# Substitutions in a nanobody against a RelE/StbE family toxin

The surface this nanobody covers is largely helical and rich in glutamate and aspartate, with tyrosines among them and a short stretch of strand and loop alongside. It belongs to a type II toxin-antitoxin mRNA interferase toxin of the RelE/StbE family, from Lactobacillaceae.

Target sequence: MYNIKTTKLFDKRFANLGKYFLLSNDEIKEATEAIKYSIVELQQNGVLPDEYDDHVLEDEPWTGFNEYHVLDDLLVIYYRVDKKKNLRFTTITTHRELRKGNLD

Starting nanobody: DVQLQASGGGSVQAGGSLRLSCVASQNLSPNARLGWYRQVPGSQRERVALIFLDVITYAGSVEGRFTISRDNAKNSIYLQMNNLKPEDSAVYYCRARGRRAYWGQGTQVTVSS

Computed backbone of the complex, before any changes:
Amino acid sequence: MYNIKTTKLFDKRFANLGKYFLLSNDEIKEATEAIKYSIVELQQNGVLPDEYDDHVLEDEPWTGFNEYHVLDDLLVIYYRVDKKKNLRFTTITTHRELRKGNLD
Amino acid sequence: DVQLQASGGGSVQAGGSLRLSCVASQNLSPNARLGWYRQVPGSQRERVALIFLDVITYAGSVEGRFTISRDNAKNSIYLQMNNLKPEDSAVYYCRARGRRAYWGQGTQVTVSS
């Protein structure tokens, strides 16, 4: 079992996907399912299926954070601490916002 | 690479039914997004139906008339199209998106009034 903790920013965005992102109702359902499923997978197994393309970011300012896809341009950012057993969910974002270098 | 082969298109009168099939060359992951898309000349491809985990969605124009399903044992995805209308005429494509997207060949559906 892995310990999942979320930030206030992550919680706020997850609760209000349609408010923060330009998504159709169908995209909101799809993203919500992907986020819920992915958290359970990480909590239980510490890894995600290949479909999420979970990988460590190598570019500043996000070096060392993990990124995975829940829609084509909707991403979850998290990082690992305490010998990789604790996962800290930082935000939900887009490629454009991520490239602006905003470490919220 | 995954190869997808779509079939089942054809000509039908308005009010009729068709069943599209799409067979994958390999097992499809439960986490893959599986869908049917359609395109008329001069327009963008539009998503008609999606299966992803417990989520099934339809374009508003086909909801209640079309049903997407999958058969994991046969690596197949289906689209049952009922009460067809002339505006449903298009080339239909199946799509599987895992880490990468894979498309089937188009299959023409033509609905006569």

Numbering runs sequentially along each chain and follows no antibody scheme. Every structure and every statement about binding here comes from prediction, not measurement. Each variant is made from, and compared with, the best design so far, called the template.

1. The first variant changes L to P at position 53 in CDR2, where leucine rests against target E33 and Y37. Predicted binding is weaker, and the starting design remains the template. Proline keeps target Y37 but loses E33, and although contacts form elsewhere, binder N31 lets go of target Y37, E51 and Y52. The constrained proline backbone may shift how the nanobody sits.

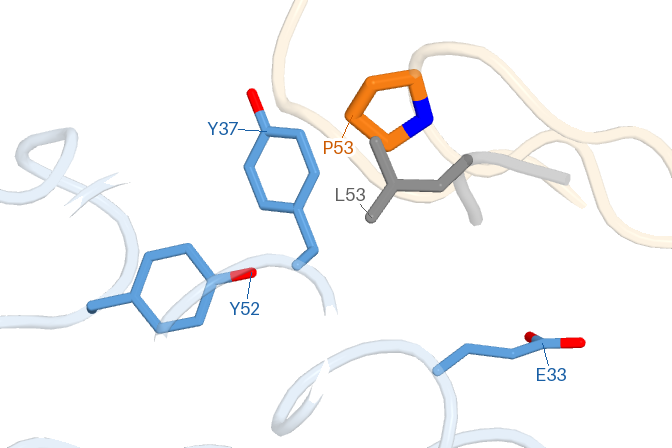
L to P at position 53, with the old side chain in gray, the new one in orange, and target E33, Y37 and Y52 in blue. Here and below, any dashes link polar atoms that lie close in one sampled model; some don't hold up in repeat predictions, and the text doesn't count them.

2. This variant pairs F to L at position 52 in CDR2 with R to K at position 95 in CDR3. The phenylalanine lies across target E30, E33 and A34, while the arginine only grazes target D72. By the model, the variant is far less likely to bind, and it is set aside. No reliable pose emerges. Losing the ring against the helix is a plausible cause, but the two effects cannot be separated.

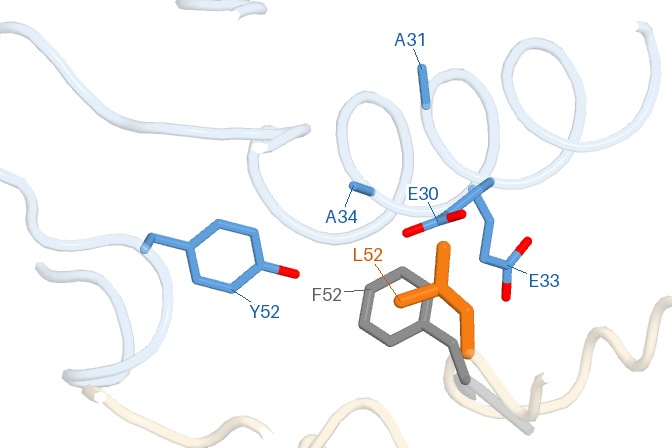
F to L at position 52, laid onto the earlier design's pose near target E30, E33 and A34.

3. Next comes L to R at position 53, again replacing the leucine that meets target E33 and Y37. Predicted affinity is much lower, so leucine stays. Arginine lies against target Y37 and hydrogen-bonds to it, but binder N31 loses target Y37 and Y52, and binder F52 loses target E30. Even on an acidic surface, a long cation here seems to unsettle its neighbours.

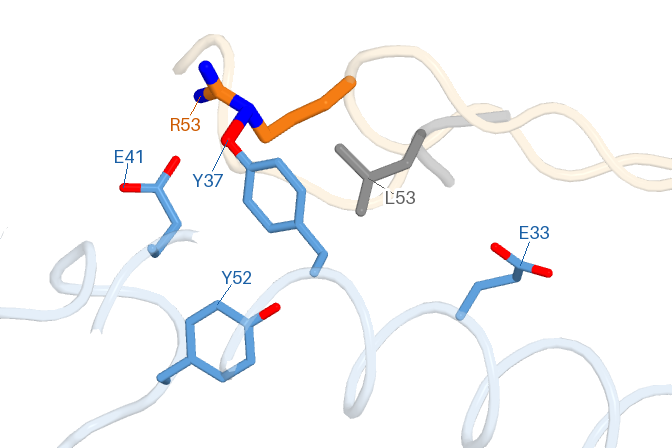
L to R at position 53, with target E33, Y37, E41 and Y52.

4. In CDR3, G to R at position 98 replaces a glycine that just brushes target E51. The modelled interface improves, and this variant becomes the template. Arginine lies along target E51 and forms a salt bridge with it. The likely benefit is a complementary charge where there was no side chain, with existing contacts left intact.

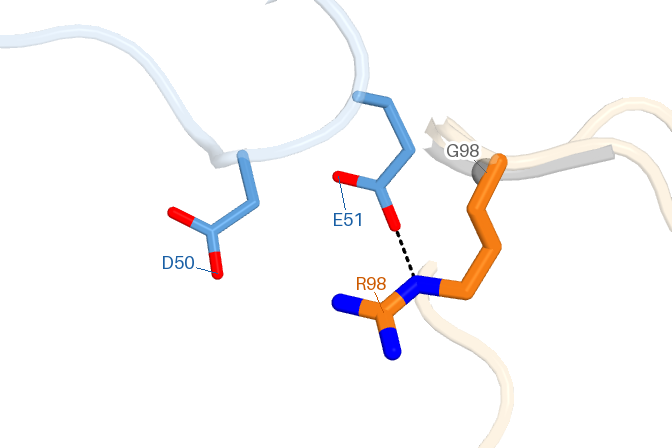
G to R at position 98, beside target D50 and E51.

5. S to Y at position 29 in CDR1 comes with R to S at position 97 in CDR3. The original serine hydrogen-bonds to target E51, and the arginine forms a salt bridge with target D72. The pair is expected to hurt badly and is dropped. The model cannot place the nanobody with confidence. Lost charge pairing, added bulk or both could be responsible.

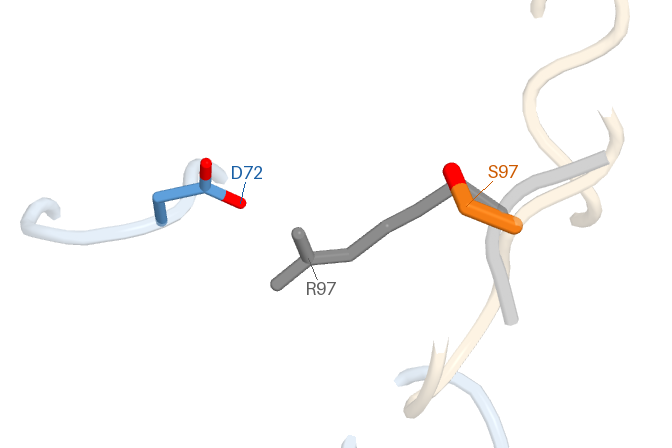
R to S at position 97, laid onto the earlier design's pose beside target D72.

6. The substitution L to G at position 50 removes a CDR2 side chain that presses on target E30. Predicted binding is much weaker, and the template stands. There is no dependable pose to inspect. Because target E30 also pairs with binder R33 and R47, the leucine may shelter those salt bridges, and glycine may also loosen the local backbone.

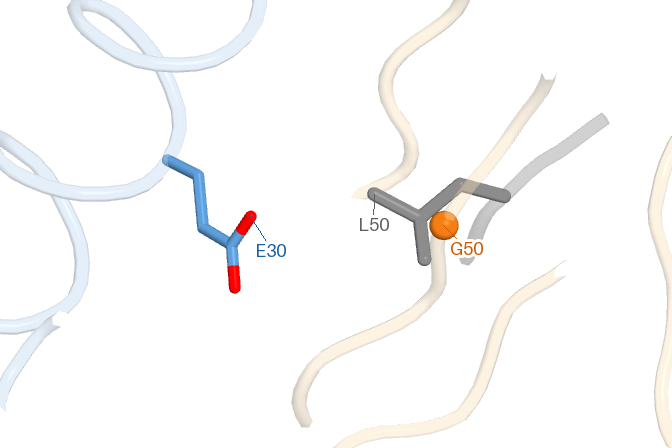
L to G at position 50, beside target E30.

7. With R to P at position 97, the arginine paired with target D72 is replaced on its own. The modelled interface deteriorates sharply, so proline is not kept. It makes no lasting contact with the target, and hydrogen bonds from binder S29 and N31 to target E51 and Y52 disappear. The missing salt bridge probably matters, though proline could also distort CDR3.

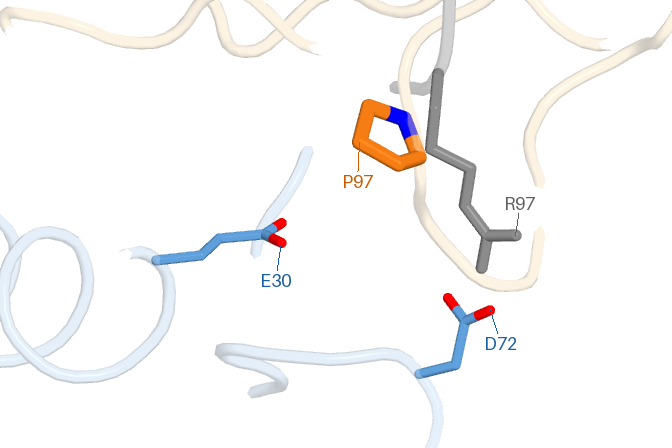
R to P at position 97, with target E30 and D72.

8. This variant combines N to Y at position 31 in CDR1 with R to K at position 97. The asparagine touches target Y37, E51 and Y52, hydrogen-bonding to the last, and the arginine pairs with target D72. Predicted affinity is higher, and both substitutions enter the template. Tyrosine covers the same residues, extends to target P49 and E41, and hydrogen-bonds to E41. Lysine preserves the salt bridge, while binder D54 gains hydrogen bonds to target E33 and Y37. The ring's broader coverage is an attractive explanation, but neither substitution is tested alone.

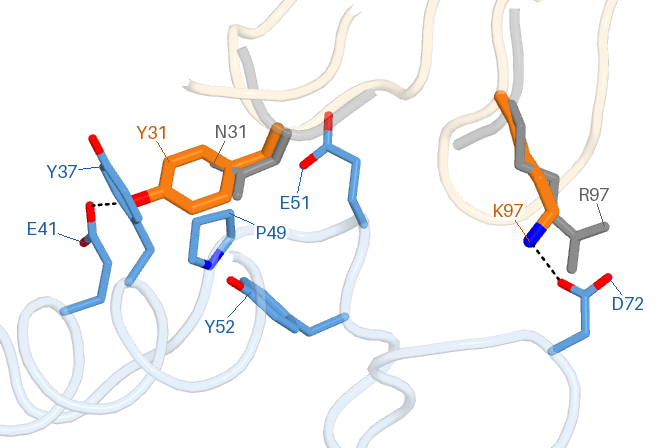
N to Y at position 31 and R to K at position 97, with target Y37, E41, P49, E51, Y52 and D72.

9. R to E at position 99 reverses a CDR3 charge. The arginine lies against target D53, forms a salt bridge with it and hydrogen-bonds to the backbone of target D50. The model rates this variant less likely to bind, and arginine stays. Glutamate only skims target D50 and E51, probably because this acidic patch repels it.

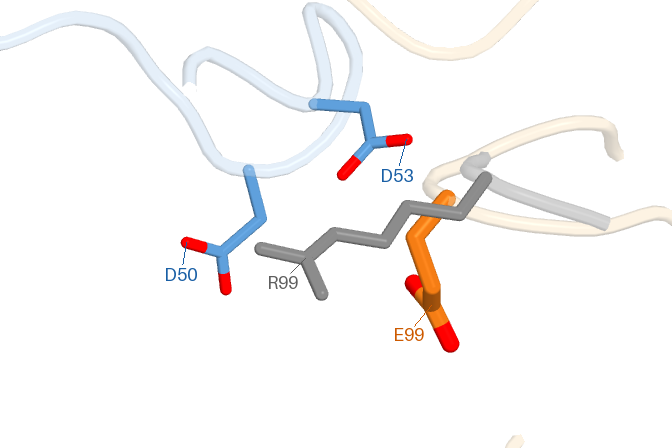
R to E at position 99, near target D50 and D53.

10. In CDR2, D to N at position 54 replaces an aspartate that hydrogen-bonds to target Y37 and makes a backbone hydrogen bond with target E33, despite their like charges. Predicted binding is essentially unchanged, and so the template keeps aspartate. Asparagine retains both bonds, removes the charge and adds a hydrogen bond to target E33. The contacts do not explain why this brings no gain.

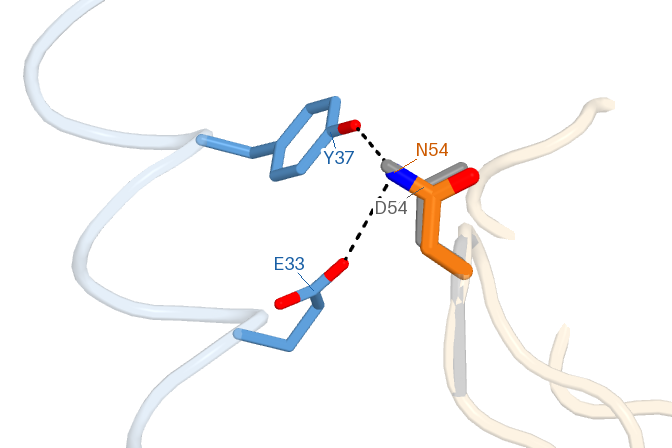
D to N at position 54, with target E33 and Y37.

11. S to T at position 29 is joined by L to Y at position 53. The serine hydrogen-bonds to target E51, and the leucine sits on target E33 and Y37. Predicted affinity is far lower, and neither substitution is carried forward. No trustworthy pose is found. Crowding by tyrosine would fit the earlier results at position 53, but threonine may contribute too.

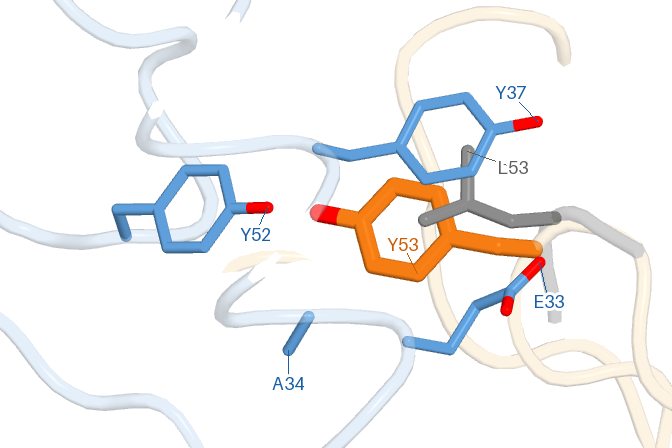
L to Y at position 53, laid onto the earlier design's pose among target E33, A34, Y37 and Y52.

12. Two neighbours change together, F to Y at position 52 and L to F at position 53. In the template, the phenylalanine contacts target E30 and A34, and the leucine target E33 and Y37. The modelled interface deteriorates greatly, and the variant is discarded. The new tyrosine keeps target A34, loses E30 and hydrogen-bonds to the target's Y52, while the new phenylalanine trades target E33 for P49 and E51. Binder Y31 loses target Y37 and Y52, suggesting that the larger side chains intrude on its site.

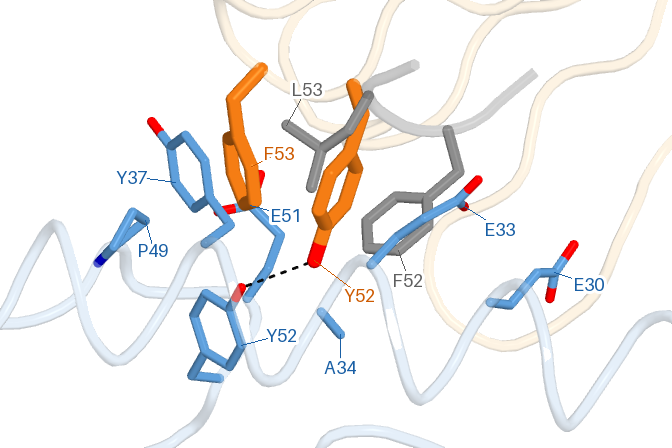
F to Y at position 52 and L to F at position 53, with target E30, E33, A34, Y37, P49, E51 and Y52.

13. D to E at position 54 lengthens the acidic residue that hydrogen-bonds with target E33 and Y37. This is expected neither to help nor to hurt, and the template is retained. Glutamate makes the same bonds and remains near the like charge of target E33. Taken with the asparagine variant, this suggests that modest differences in charge or length matter little here.

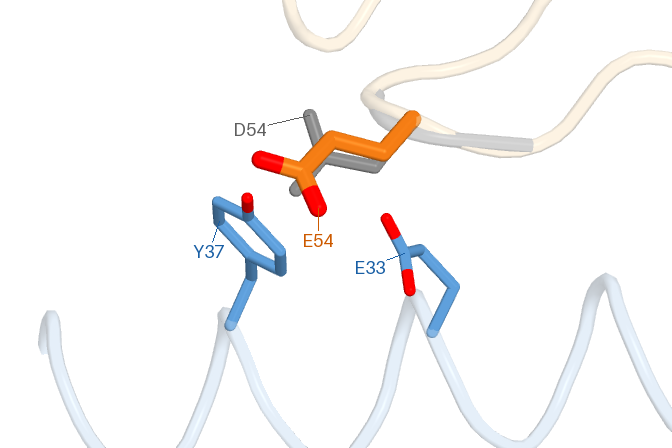
D to E at position 54, with target E33 and Y37.

14. Within CDR1, S to R at position 29 accompanies Y to L at position 31. The serine hydrogen-bonds to target E51, and the tyrosine spans target Y37, E41, P49, E51 and Y52. Predicted binding is weaker, so both old residues stay. Arginine finds no stable partner, leucine covers the patch except for target E41, and binder D54 and R99 lose hydrogen bonds. The lost polar contacts probably matter, though the cost cannot be assigned to either substitution.

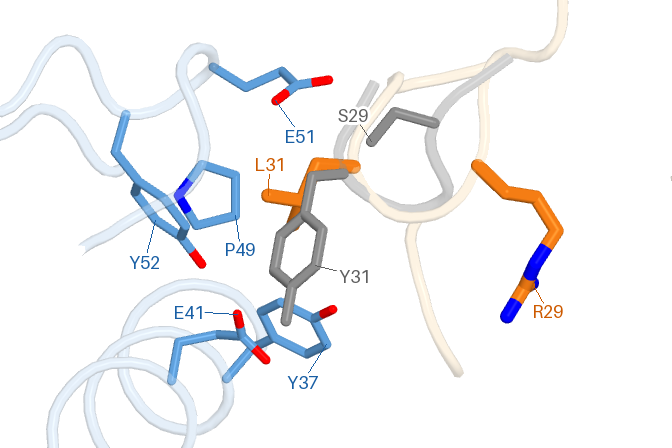
Y to L at position 31 and S to R at position 29, with target Y37, E41, P49, E51 and Y52.

15. In CDR2, F to M at position 52 is combined with Y to E at position 58. The phenylalanine rests on target E30 and A34, and the tyrosine lightly touches target D26. Together they are expected to hurt severely, and the template is unchanged. The pose is too uncertain to read. Flexible methionine may be a poor stand-in for the ring, or target D26 may repel the glutamate.

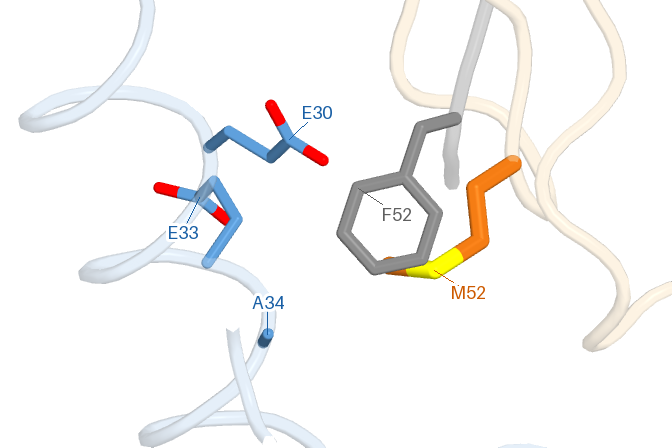
F to M at position 52, with target E30, E33 and A34.

16. L to V at position 34 in CDR1 comes with V to L at position 55 in CDR2. The old leucine has no persistent target contact, while the old valine touches target K29 and E33. Predicted binding is stronger, and both substitutions join the template. Binder V34 likewise stays off the target, whereas L55 keeps the earlier contacts, reaches target E30 and adds a backbone hydrogen bond with E33. Fuller packing on the helix is a likely reason, although an indirect effect from position 34 remains possible.

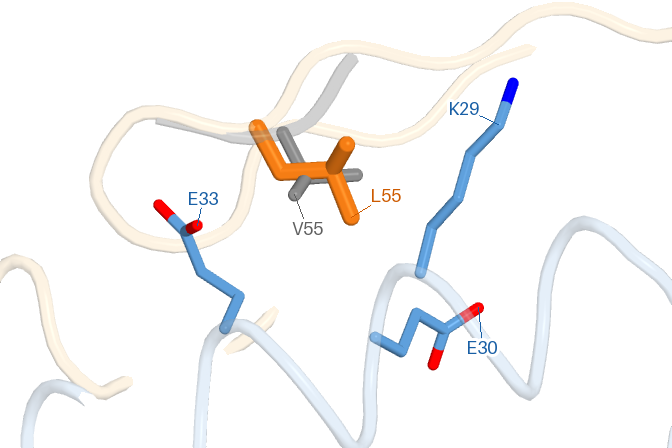
V to L at position 55, with target K29, E30 and E33.

The best design overall is variant 16, whose predicted affinity is far higher than that of the starting nanobody. It carries Y31, V34, L55, K97 and R98, and its interface is modelled with confidence.

Final nanobody: DVQLQASGGGSVQAGGSLRLSCVASQNLSPYARVGWYRQVPGSQRERVALIFLDLITYAGSVEGRFTISRDNAKNSIYLQMNNLKPEDSAVYYCRAKRRRAYWGQGTQVTVSS

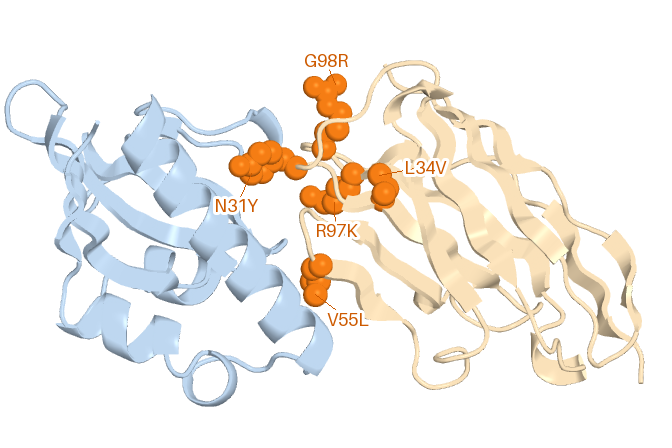
The whole final complex, with the target in pale blue, the binder in pale orange and the side chains that differ from the start as orange spheres.

Against this target, the predictions favor positive side chains placed where they can reach a particular carboxylate. Binder R33 and framework R47 pair with target E30, and R33 also hydrogen-bonds to the backbone of target V70, though neither arginine is varied here. In CDR3, K97, R98 and R99 pair with target D72, E51 and D53 respectively. Either lysine or arginine makes the bridge at position 97.

They also favor well-fitted hydrophobic side chains along the target helix: leucine at binder positions 50, 53 and 55, and phenylalanine at 52. At position 31, the preferred designs have a tyrosine that spreads over target Y37, P49, E51 and Y52 and hydrogen-bonds to E41. Position 54 accepts aspartate, asparagine or glutamate about equally.

The predictions argue against removing the side chain at position 50, placing proline at 53 or 97, putting arginine at 53, or making 99 acidic. Every variant that replaces binder F52 or S29, or puts an aromatic ring at 53, also has weaker predicted binding, but those warnings are less certain because each comes from paired substitutions.